Let's begin with a phenylalanine. It sits on a loop of our target, a cyanovirin-N domain-containing protein from Fusarium, and the starting nanobody gathers several hydrophobic side chains around its ring. None of these binders has been made or tested; every structure and every effect on binding is a prediction.

Here is the target: MHVSSTLLLPLSLVAFSSALRTGCRDGEVAVGTWQTCTLGDPRGGPSCGDLHATIYANDCGMISYSRNEGDICDVDGGWPSGYGLRCDNNNPSIAYTTGGNFGNCYRKGTNCSPIPFTHYYASWCCSRL

And here is the starting nanobody: QVQLVESGGGSVQAGGSLRLSCAASGSTSSIKLMGWFRQAPGKEREGVAALTTSDGKTYYANSVKGRFTVSLDNAKNTVYLQMNSLKPEDTALYYCAAVALDLREDGYYPPESYWGQGTQVTVSA

A model of the two together, with the target as the first chain:
Amino acid sequence: MHVSSTLLLPLSLVAFSSALRTGCRDGEVAVGTWQTCTLGDPRGGPSCGDLHATIYANDCGMISYSRNEGDICDVDGGWPSGYGLRCDNNNPSIAYTTGGNFGNCYRKGTNCSPIPFTHYYASWCCSRL
Amino acid sequence: QVQLVESGGGSVQAGGSLRLSCAASGSTSSIKLMGWFRQAPGKEREGVAALTTSDGKTYYANSVKGRFTVSLDNAKNTVYLQMNSLKPEDTALYYCAAVALDLREDGYYPPESYWGQGTQVTVSA
Repeated sequence: MHVSSTLLLPLSLVAFSSALRTGCRDGEVAVGTWQTCTLGDPRGGPSCGDLHATIYANDCGMISYSRNEGDICDVDGGWPSGYGLRCDNNNPSIAYTTGGNFGNCYRKGTNCSPIPFTHYYASWCCSRL
Repeated sequence: QVQLVESGGGSVQAGGSLRLSCAASGSTSSIKLMGWFRQAPGKEREGVAALTTSDGKTYYANSVKGRFTVSLDNAKNTVYLQMNSLKPEDTALYYCAAVALDLREDGYYPPESYWGQGTQVTVSA
């Protein structure tokens, strides 16, 4: 019978693409790292690549990352125009995005990685300034 | 954009063999990692086998070492999983997966992942 294909709104697609959250508050961004890992298991997988400093949305989507290798406050440049991190005392203090700046950062660790062969780790939350 | 199309799943008795294929199409030059995951009912998805496209190094979960072989045909952009000596515990939905990385300075290229639709492998005792 001609069923309207409203169930085309495939819960399976939506659920898997955004199942994780950073645990930051609404309106905050997260700051952390991403890296490649074989077999997708960061806790002891065979090998992982170098870290890239990263800014995450609350649904674990990447807002931006530095193309240069380095942990959050060790990275030297490599951000797209309008994005970046400022660090004070080796801690993130401001995350810059084209949609606004975020500060008052606090620690909050969350594994954000739904993508195969990667480890996305959010380790700070920052509030809109 | 990358599309992954899987084939080769099916039912087989324990001790048998199957060969899964995953053809990649689209903008495949930026793919850096390819491989296979599986998910059995009630279990978390697990990595099975992977390779890096630059040097062809392969990696295997301990549970499949010596029985499964992952390989890549660069001319066809197709990754294979040869599964030998299959056991009932290999029963799962098998997914092909790829990650594309483009770190060029002249644009913004977030890491992208691609998944096949999954193909069922059923191994009866």

Numbering runs sequentially along each chain, without an antibody scheme. Substitutions are always in the nanobody, and their contact partners are on the target. Each mutant is built from, and compared with, the best sequence so far, our working design.

## Positions 101, 105, 109 and 113

In CDR3, the third binding loop, we change leucine 101 to lysine, glutamate 105 to aspartate, tyrosine 109 to threonine and serine 113 to aspartate. Leu101 touches target Trp34, Glu105 forms a salt bridge with Arg67, the Tyr109 backbone hydrogen-bonds to Tyr65, and Ser113 meets Ile115 and Pro116.

Computed binding goes down, and no reliable pose emerges. Placing charges against nonpolar surface may be the cost.

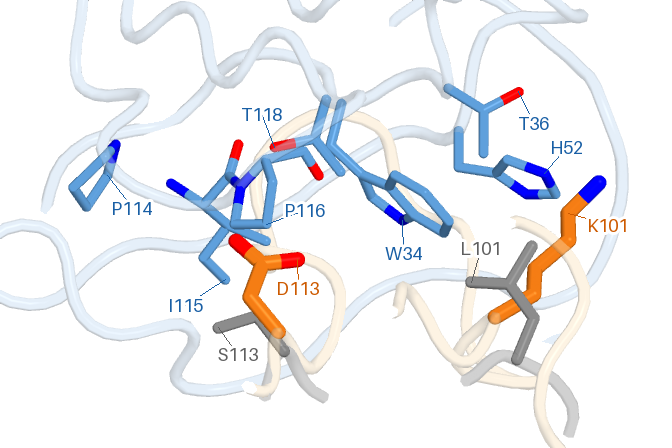
Serine 113 to aspartate and leucine 101 to lysine are overlaid on the earlier pose, old side chains gray and new ones orange, with target residues including Trp34 and Pro116 in blue. Only one of the repeated predictions is pictured each time, with dashes for its possible hydrogen bonds; the discussion ignores those that don't recur across predictions.

## Positions 59, 104 and 109

Next come tyrosine 59 to leucine in CDR2, arginine 104 to valine and tyrosine 109 to asparagine. Tyr59 rests on target Thr38, Arg104 grazes Arg67, and Tyr109 bonds to Tyr65.

This is predicted to impair binding. The pose is uncertain, though Thr38 may prefer a broad ring beside it.

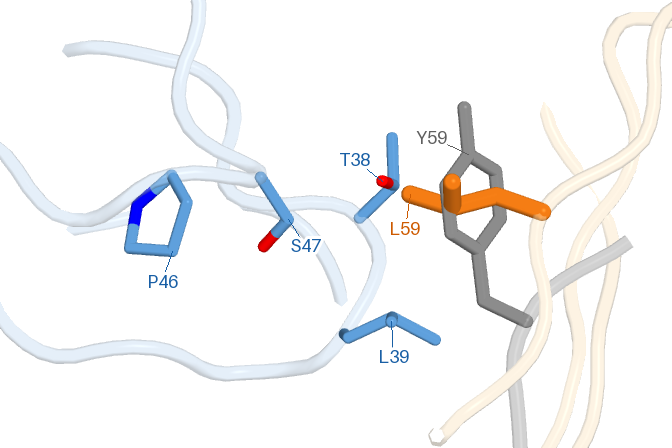
Tyrosine 59 to leucine, near target Thr38 and Leu39.

## Positions 105 and 111

We change glutamate 105 to proline and proline 111 to glutamate. The first pairs with target Arg67; the second lies against Trp34 and Met62.

The swap is expected to hurt. We have no dependable structure, but a carboxylate seems a poor partner for those two hydrophobic residues.

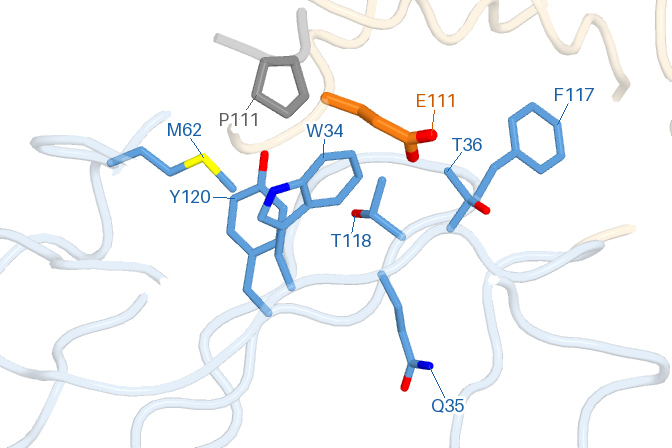
Proline 111 to glutamate, overlaid on the earlier pose near target Trp34 and Met62.

## Positions 33 and 109

Now take leucine 33 to glutamate, in CDR1, with tyrosine 109 to leucine. Leu33 contacts target Thr36 and Phe117, our opening phenylalanine, while Tyr109 bonds to Tyr65.

The pair is expected to reduce affinity, and the nanobody cannot be placed reliably. Burying a charge beside Phe117 is a plausible cause.

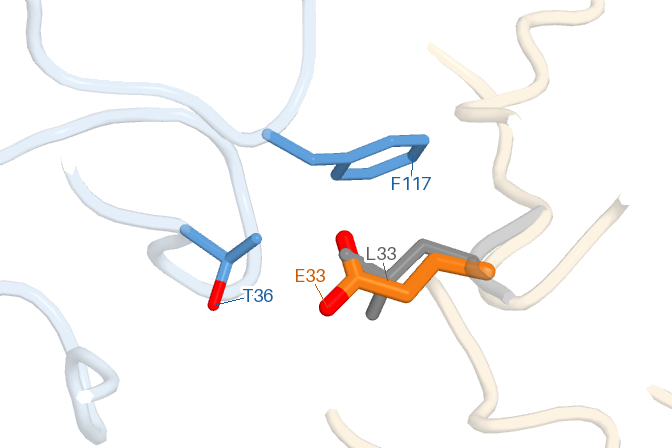
Leucine 33 to glutamate, overlaid on the earlier pose beside target Thr36 and Phe117.

## Positions 35, 101 and 108

This mutant combines glycine 35 to phenylalanine, leucine 101 to asparagine and tyrosine 108 to isoleucine. Gly35, in CDR1, brushes target Phe117, Leu101 meets Trp34, and Tyr108 leans on Pro80.

The combination is predicted to be harmful, with no clear pose. A ring may not fit where glycine sits, and asparagine offers Trp34 less nonpolar surface.

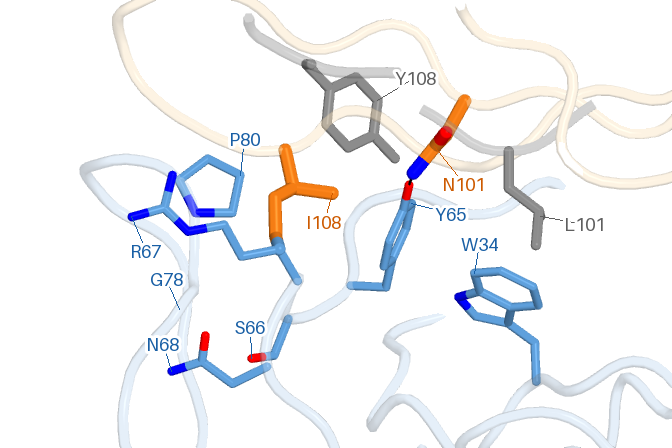
Tyrosine 108 to isoleucine and leucine 101 to asparagine, with target Trp34, Tyr65 and Pro80.

## Positions 98, 102, 105 and 113

Within CDR3, we change alanine 98 to isoleucine, aspartate 102 to valine, glutamate 105 to leucine and serine 113 to tryptophan. Ala98 skims target Pro116 and Phe117, and Asp102 skims Tyr65. Glu105 pairs with Arg67, and Ser113 contacts Ile115 and Pro116.

Computed binding drops. The geometry is unresolved, but the larger side chains could crowd the loop around Pro116.

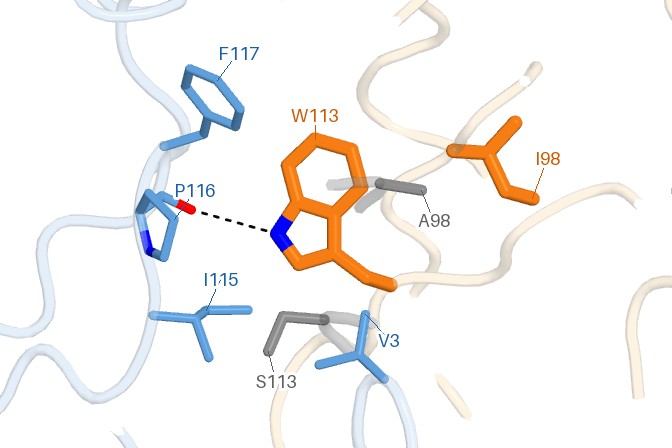
Serine 113 to tryptophan and alanine 98 to isoleucine, near target Ile115, Pro116 and Phe117.

## Positions 97, 103, 104 and 108

Here we have alanine 97 to isoleucine, leucine 103 to tyrosine, arginine 104 to tyrosine and tyrosine 108 to histidine. Ala97 sits against target Pro116 and Phe117, Leu103 against Tyr65 and Tyr108 against Pro80; Arg104 just reaches Arg67.

These substitutions are expected to hurt. No trustworthy pose shows why, although isoleucine may overfill the space at 97.

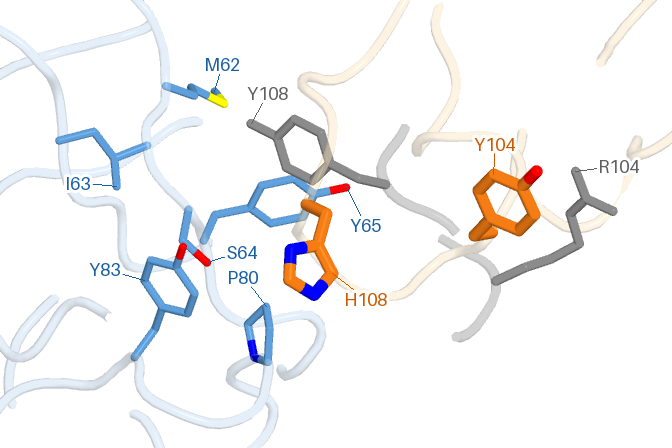
Tyrosine 108 to histidine and arginine 104 to tyrosine, with target Tyr65, Pro80 and Tyr83.

## Positions 101, 106 and 108

Next are leucine 101 to phenylalanine, aspartate 106 to threonine and tyrosine 108 to asparagine. Leu101 touches target Trp34, Asp106 has no steady partner, and Tyr108 touches Pro80.

Computed binding goes up sharply, and this becomes the working design. Phe101 covers both Trp34 and Thr36, while Thr106 grazes Pro80. Asn108 hydrogen-bonds to Ser64 and nestles against Pro80 and Tyr83. Elsewhere, binder Leu103 gains His52 and Arg67, and framework Phe37 picks up Ile115 as Ser113 loses it. The ring probably fills the surface by Trp34 better, and the amide adds a polar anchor, but we cannot divide the credit.

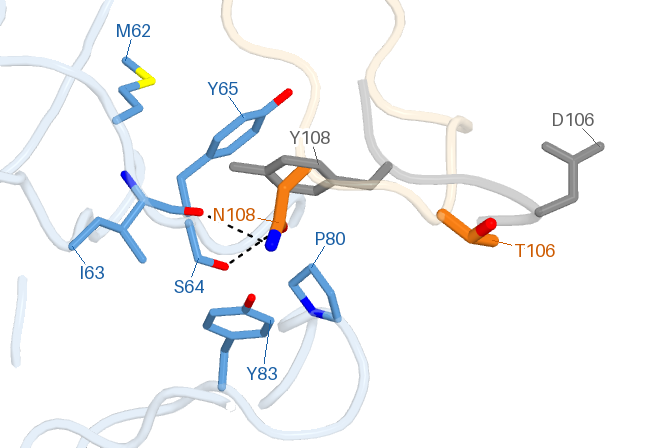
Tyrosine 108 to asparagine and aspartate 106 to threonine, near target Ser64, Pro80 and Tyr83.

## Positions 59, 107, 111 and 113

We now try tyrosine 59 to histidine, glycine 107 to isoleucine, proline 111 to glutamate and serine 113 to phenylalanine. Tyr59 contacts target Thr38 and Leu39, Gly107 brushes Pro80, Pro111 meets Trp34 and Met62, and Ser113 meets Pro116.

This is predicted to impair binding severely, leaving no convincing pose. Charge at 111 and bulk at 113 are again suspects.

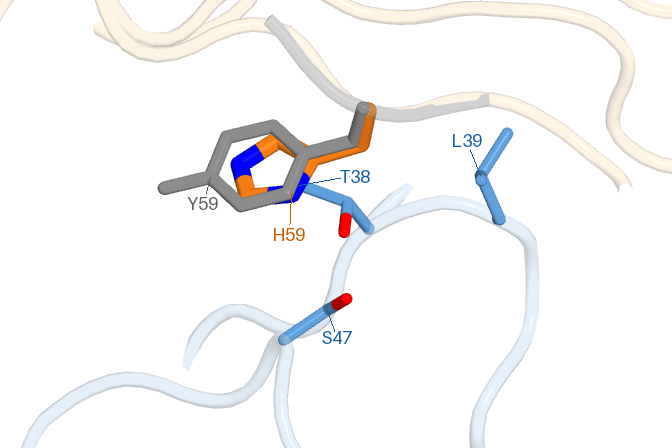
Tyrosine 59 to histidine, overlaid on the earlier pose by target Thr38, Leu39 and Ser47.

## Positions 109 and 113

Consider tyrosine 109 to lysine with serine 113 to alanine. Tyr109 makes its backbone bond to target Tyr65, and Ser113 touches Pro116.

The pair is expected to enhance affinity greatly, so both carry forward. Lys109 keeps the backbone bond, and Ala113 contacts Ile115 as well as Pro116. Binder Asn108 gains a hydrogen bond to the Gly78 backbone, and Ala50 reaches Leu39, while framework Phe37 and Trp115 let go of Ile115. A methyl group may suit this nonpolar loop better than serine's hydroxyl. The contacts don't explain what lysine adds, if anything.

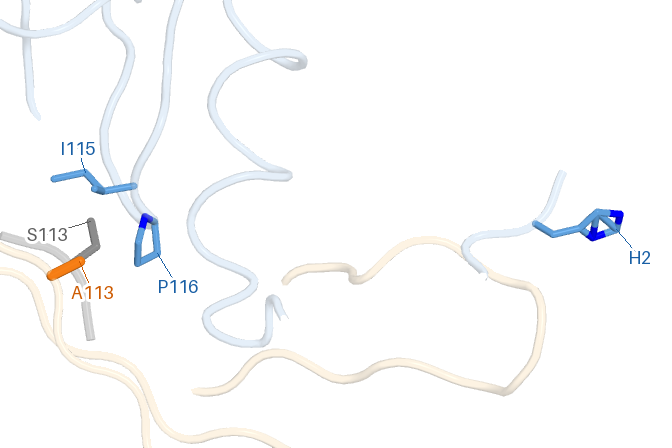
Serine 113 to alanine, beside target Ile115 and Pro116.

## Positions 59, 105, 107 and 113

This mutant carries tyrosine 59 to phenylalanine, glutamate 105 to glutamine, glycine 107 to aspartate and alanine 113 to glycine. Tyr59 contacts target Thr38, Leu39 and Ser47. Glu105 now only grazes Arg67, Gly107 grazes Pro80, and Ala113 rests on Ile115 and Pro116.

The set is predicted to improve binding and joins the working design. Phe59 keeps just Thr38, Gln105 and Gly113 touch their partners lightly, and Asp107 has no steady contact. A few contacts elsewhere disappear, but binder Thr106 and Asn108 now lie against Arg67, with Asn108 hydrogen-bonding to it. The benefit may therefore be indirect, through how CDR3 settles.

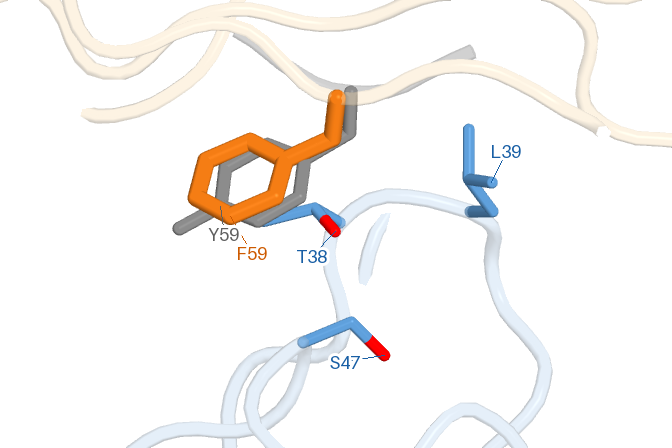
Tyrosine 59 to phenylalanine, with target Thr38, Leu39 and Ser47.

## Positions 33, 97, 110 and 114

We change leucine 33 to proline, alanine 97 to valine, proline 110 to glutamate and tyrosine 114 to phenylalanine. Leu33 spans target Thr36, Thr38 and Phe117, and Ala97 meets Pro116 and Phe117. Pro110 touches Met62, while Tyr114 skims Pro116.

Computed binding falls steeply, and the placement becomes uncertain. Proline could distort the backbone at 33, and valine, like isoleucine earlier, may be too large at 97.

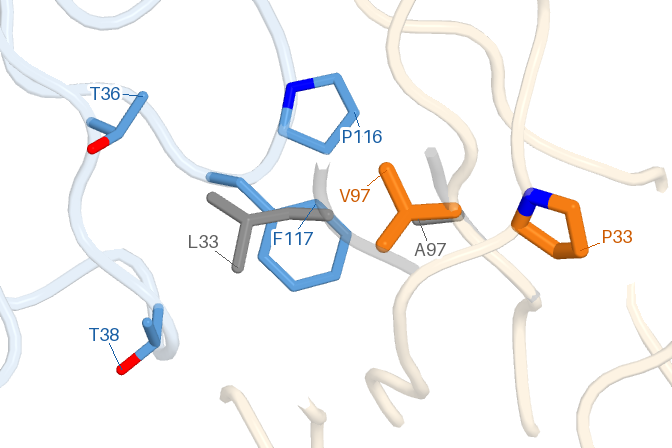
Leucine 33 to proline and alanine 97 to valine, overlaid on the earlier pose near target Thr36, Pro116 and Phe117.

## Positions 99 and 112

Now come valine 99 to methionine and glutamate 112 to tryptophan, both in CDR3. Val99 presses against target Phe117; Glu112 hardly reaches Ile115.

This pair is predicted to be very harmful. Without a reliable pose, we can only suggest that the larger side chains crowd that target loop.

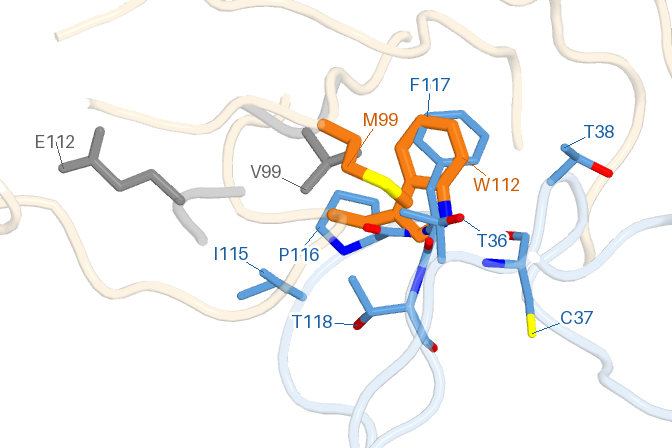
Valine 99 to methionine and glutamate 112 to tryptophan, overlaid on the earlier pose by target Ile115 and Phe117.

## Positions 59, 108 and 113

Take phenylalanine 59 to tyrosine, asparagine 108 to tyrosine and glycine 113 to isoleucine. Phe59 touches target Thr38, and Gly113 brushes Ile115 and Pro116. Asn108 hydrogen-bonds to Arg67 and the backbones of Tyr65 and Gly78.

Expected affinity is greatly reduced, with no settled pose. Tyr59 appears in earlier working designs, so suspicion falls on the missing amide at 108 and the bulk at 113.

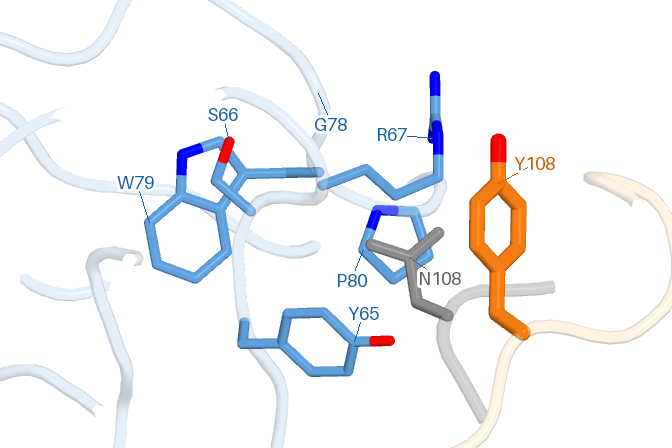
Asparagine 108 to tyrosine, overlaid on the earlier pose among target Tyr65, Arg67 and Gly78.

## Positions 33, 34 and 109

Here we combine leucine 33 to glutamate, methionine 34 to leucine and lysine 109 to asparagine. Leu33 contacts target Thr36, Thr38 and Phe117, Met34 grazes Phe117, and Lys109 bonds to Tyr65.

The mutant is expected to hurt binding badly. Its arrangement is unclear, but the result again fits a penalty for charge beside Phe117.

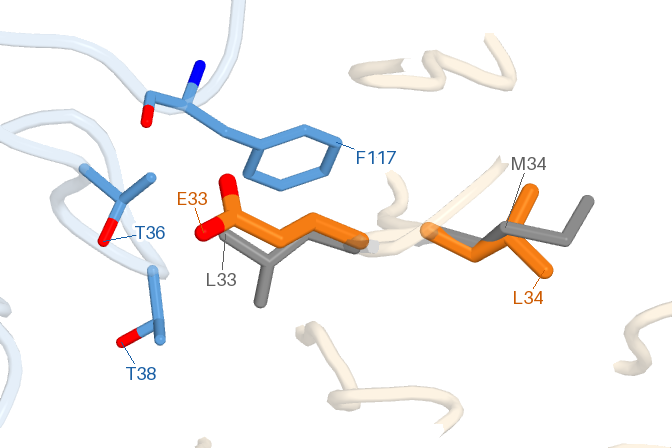
Leucine 33 to glutamate and methionine 34 to leucine, overlaid on the earlier pose near target Thr36, Thr38 and Phe117.

## Positions 34, 35, 101 and 112

We try methionine 34 to tyrosine, glycine 35 to aspartate, phenylalanine 101 to glutamate and glutamate 112 to aspartate. Met34 and Gly35 lightly touch target Phe117, Phe101 covers Trp34 and Thr36, and Glu112 skims Ile115.

Computed binding goes far down, and no credible pose remains. Glutamate is another polar replacement at 101, which suggests that Trp34 prefers a hydrophobic partner.

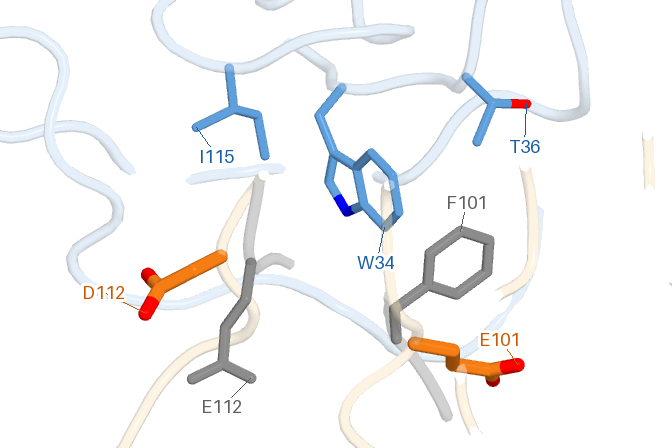
Phenylalanine 101 to glutamate and glutamate 112 to aspartate, overlaid on the earlier pose with target Trp34, Thr36 and Ile115.

## Positions 108 and 109

Next we pair asparagine 108 to tyrosine with lysine 109 to isoleucine. Asn108 bonds to target Tyr65, Arg67 and Gly78, and the Lys109 backbone bonds to Tyr65.

This is predicted to impair binding strongly. The pose is unreliable, but tyrosine probably cannot reproduce the compact amide's hydrogen bonds; isoleucine may contribute too.

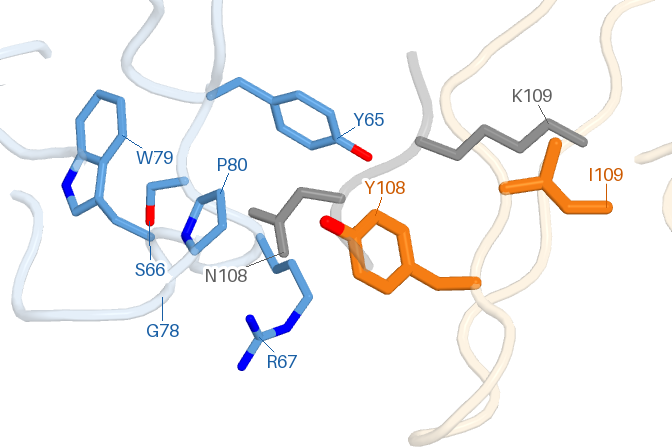
Asparagine 108 to tyrosine and lysine 109 to isoleucine, overlaid on the earlier pose by target Tyr65, Arg67 and Gly78.

## Positions 33 and 113

We change leucine 33 to methionine and glycine 113 to valine. Leu33 touches target Thr36, Thr38 and Phe117, while Gly113 grazes Ile115 and Pro116.

The pair is expected to reduce affinity substantially. Met33 keeps Thr38 and Phe117 but loses Thr36, and Val113 rests on Pro116. Farther away, binder Thr106 loses Arg67, and Asn108 trades its Arg67 hydrogen bond for one to Ser64. Even these hydrophobic replacements may shift how CDR3 sits, though we cannot say which is responsible.

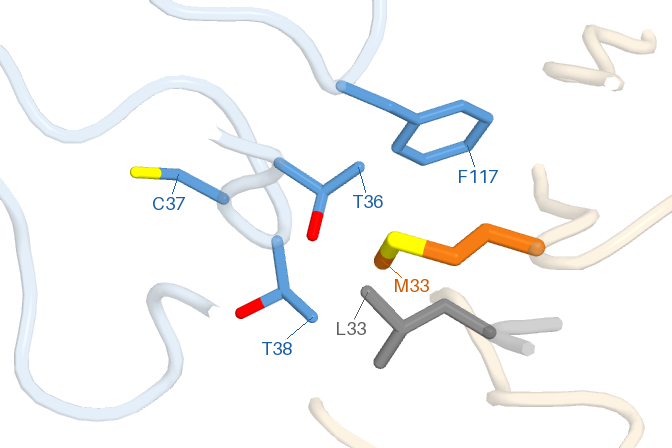
Leucine 33 to methionine, beside target Thr36, Thr38 and Phe117.

## What this target wants

The best design overall carries Phe59, Phe101, Gln105, Thr106, Asp107, Asn108, Lys109 and Gly113. Its computed binding is far above that of the start, and its interface is modelled with confidence.

Here is its sequence: QVQLVESGGGSVQAGGSLRLSCAASGSTSSIKLMGWFRQAPGKEREGVAALTTSDGKTFYANSVKGRFTVSLDNAKNTVYLQMNSLKPEDTALYYCAAVAFDLRQTDNKPPEGYWGQGTQVTVSA

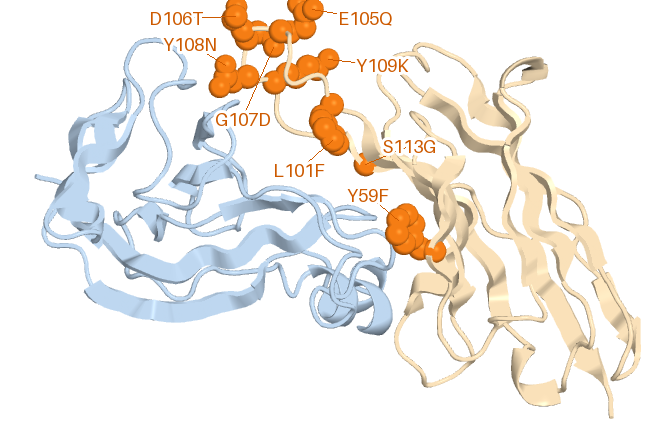
The whole final complex shows the target in pale blue and the binder in pale orange, with side chains that differ from the start as orange spheres.

Because every mutant combines substitutions, preferences at single positions are inferences. Around target Pro116 and Phe117, the predictions favor keeping the binder's hydrophobic cluster of Leu33, Phe37, Ala50, Ala97, Val99 and Trp115, with a small residue, glycine or alanine, at 113.

Along the target's strands, they favor nonpolar partners: Phe101 on Trp34 and Thr36, Phe59 on Thr38, Leu103 on His52 and Tyr65, and Pro110 and Pro111 on Met62. By target Tyr65, Arg67 and Gly78, they favor hydrogen bonds from a compact Asn108, supported by the backbone of Lys109. The starting salt bridge from binder position 105 appears dispensable.

On the binder, the predictions argue against charge at 33 or 111, polar residues at 101, bulk at 97 or 113, and a return to tyrosine at 108.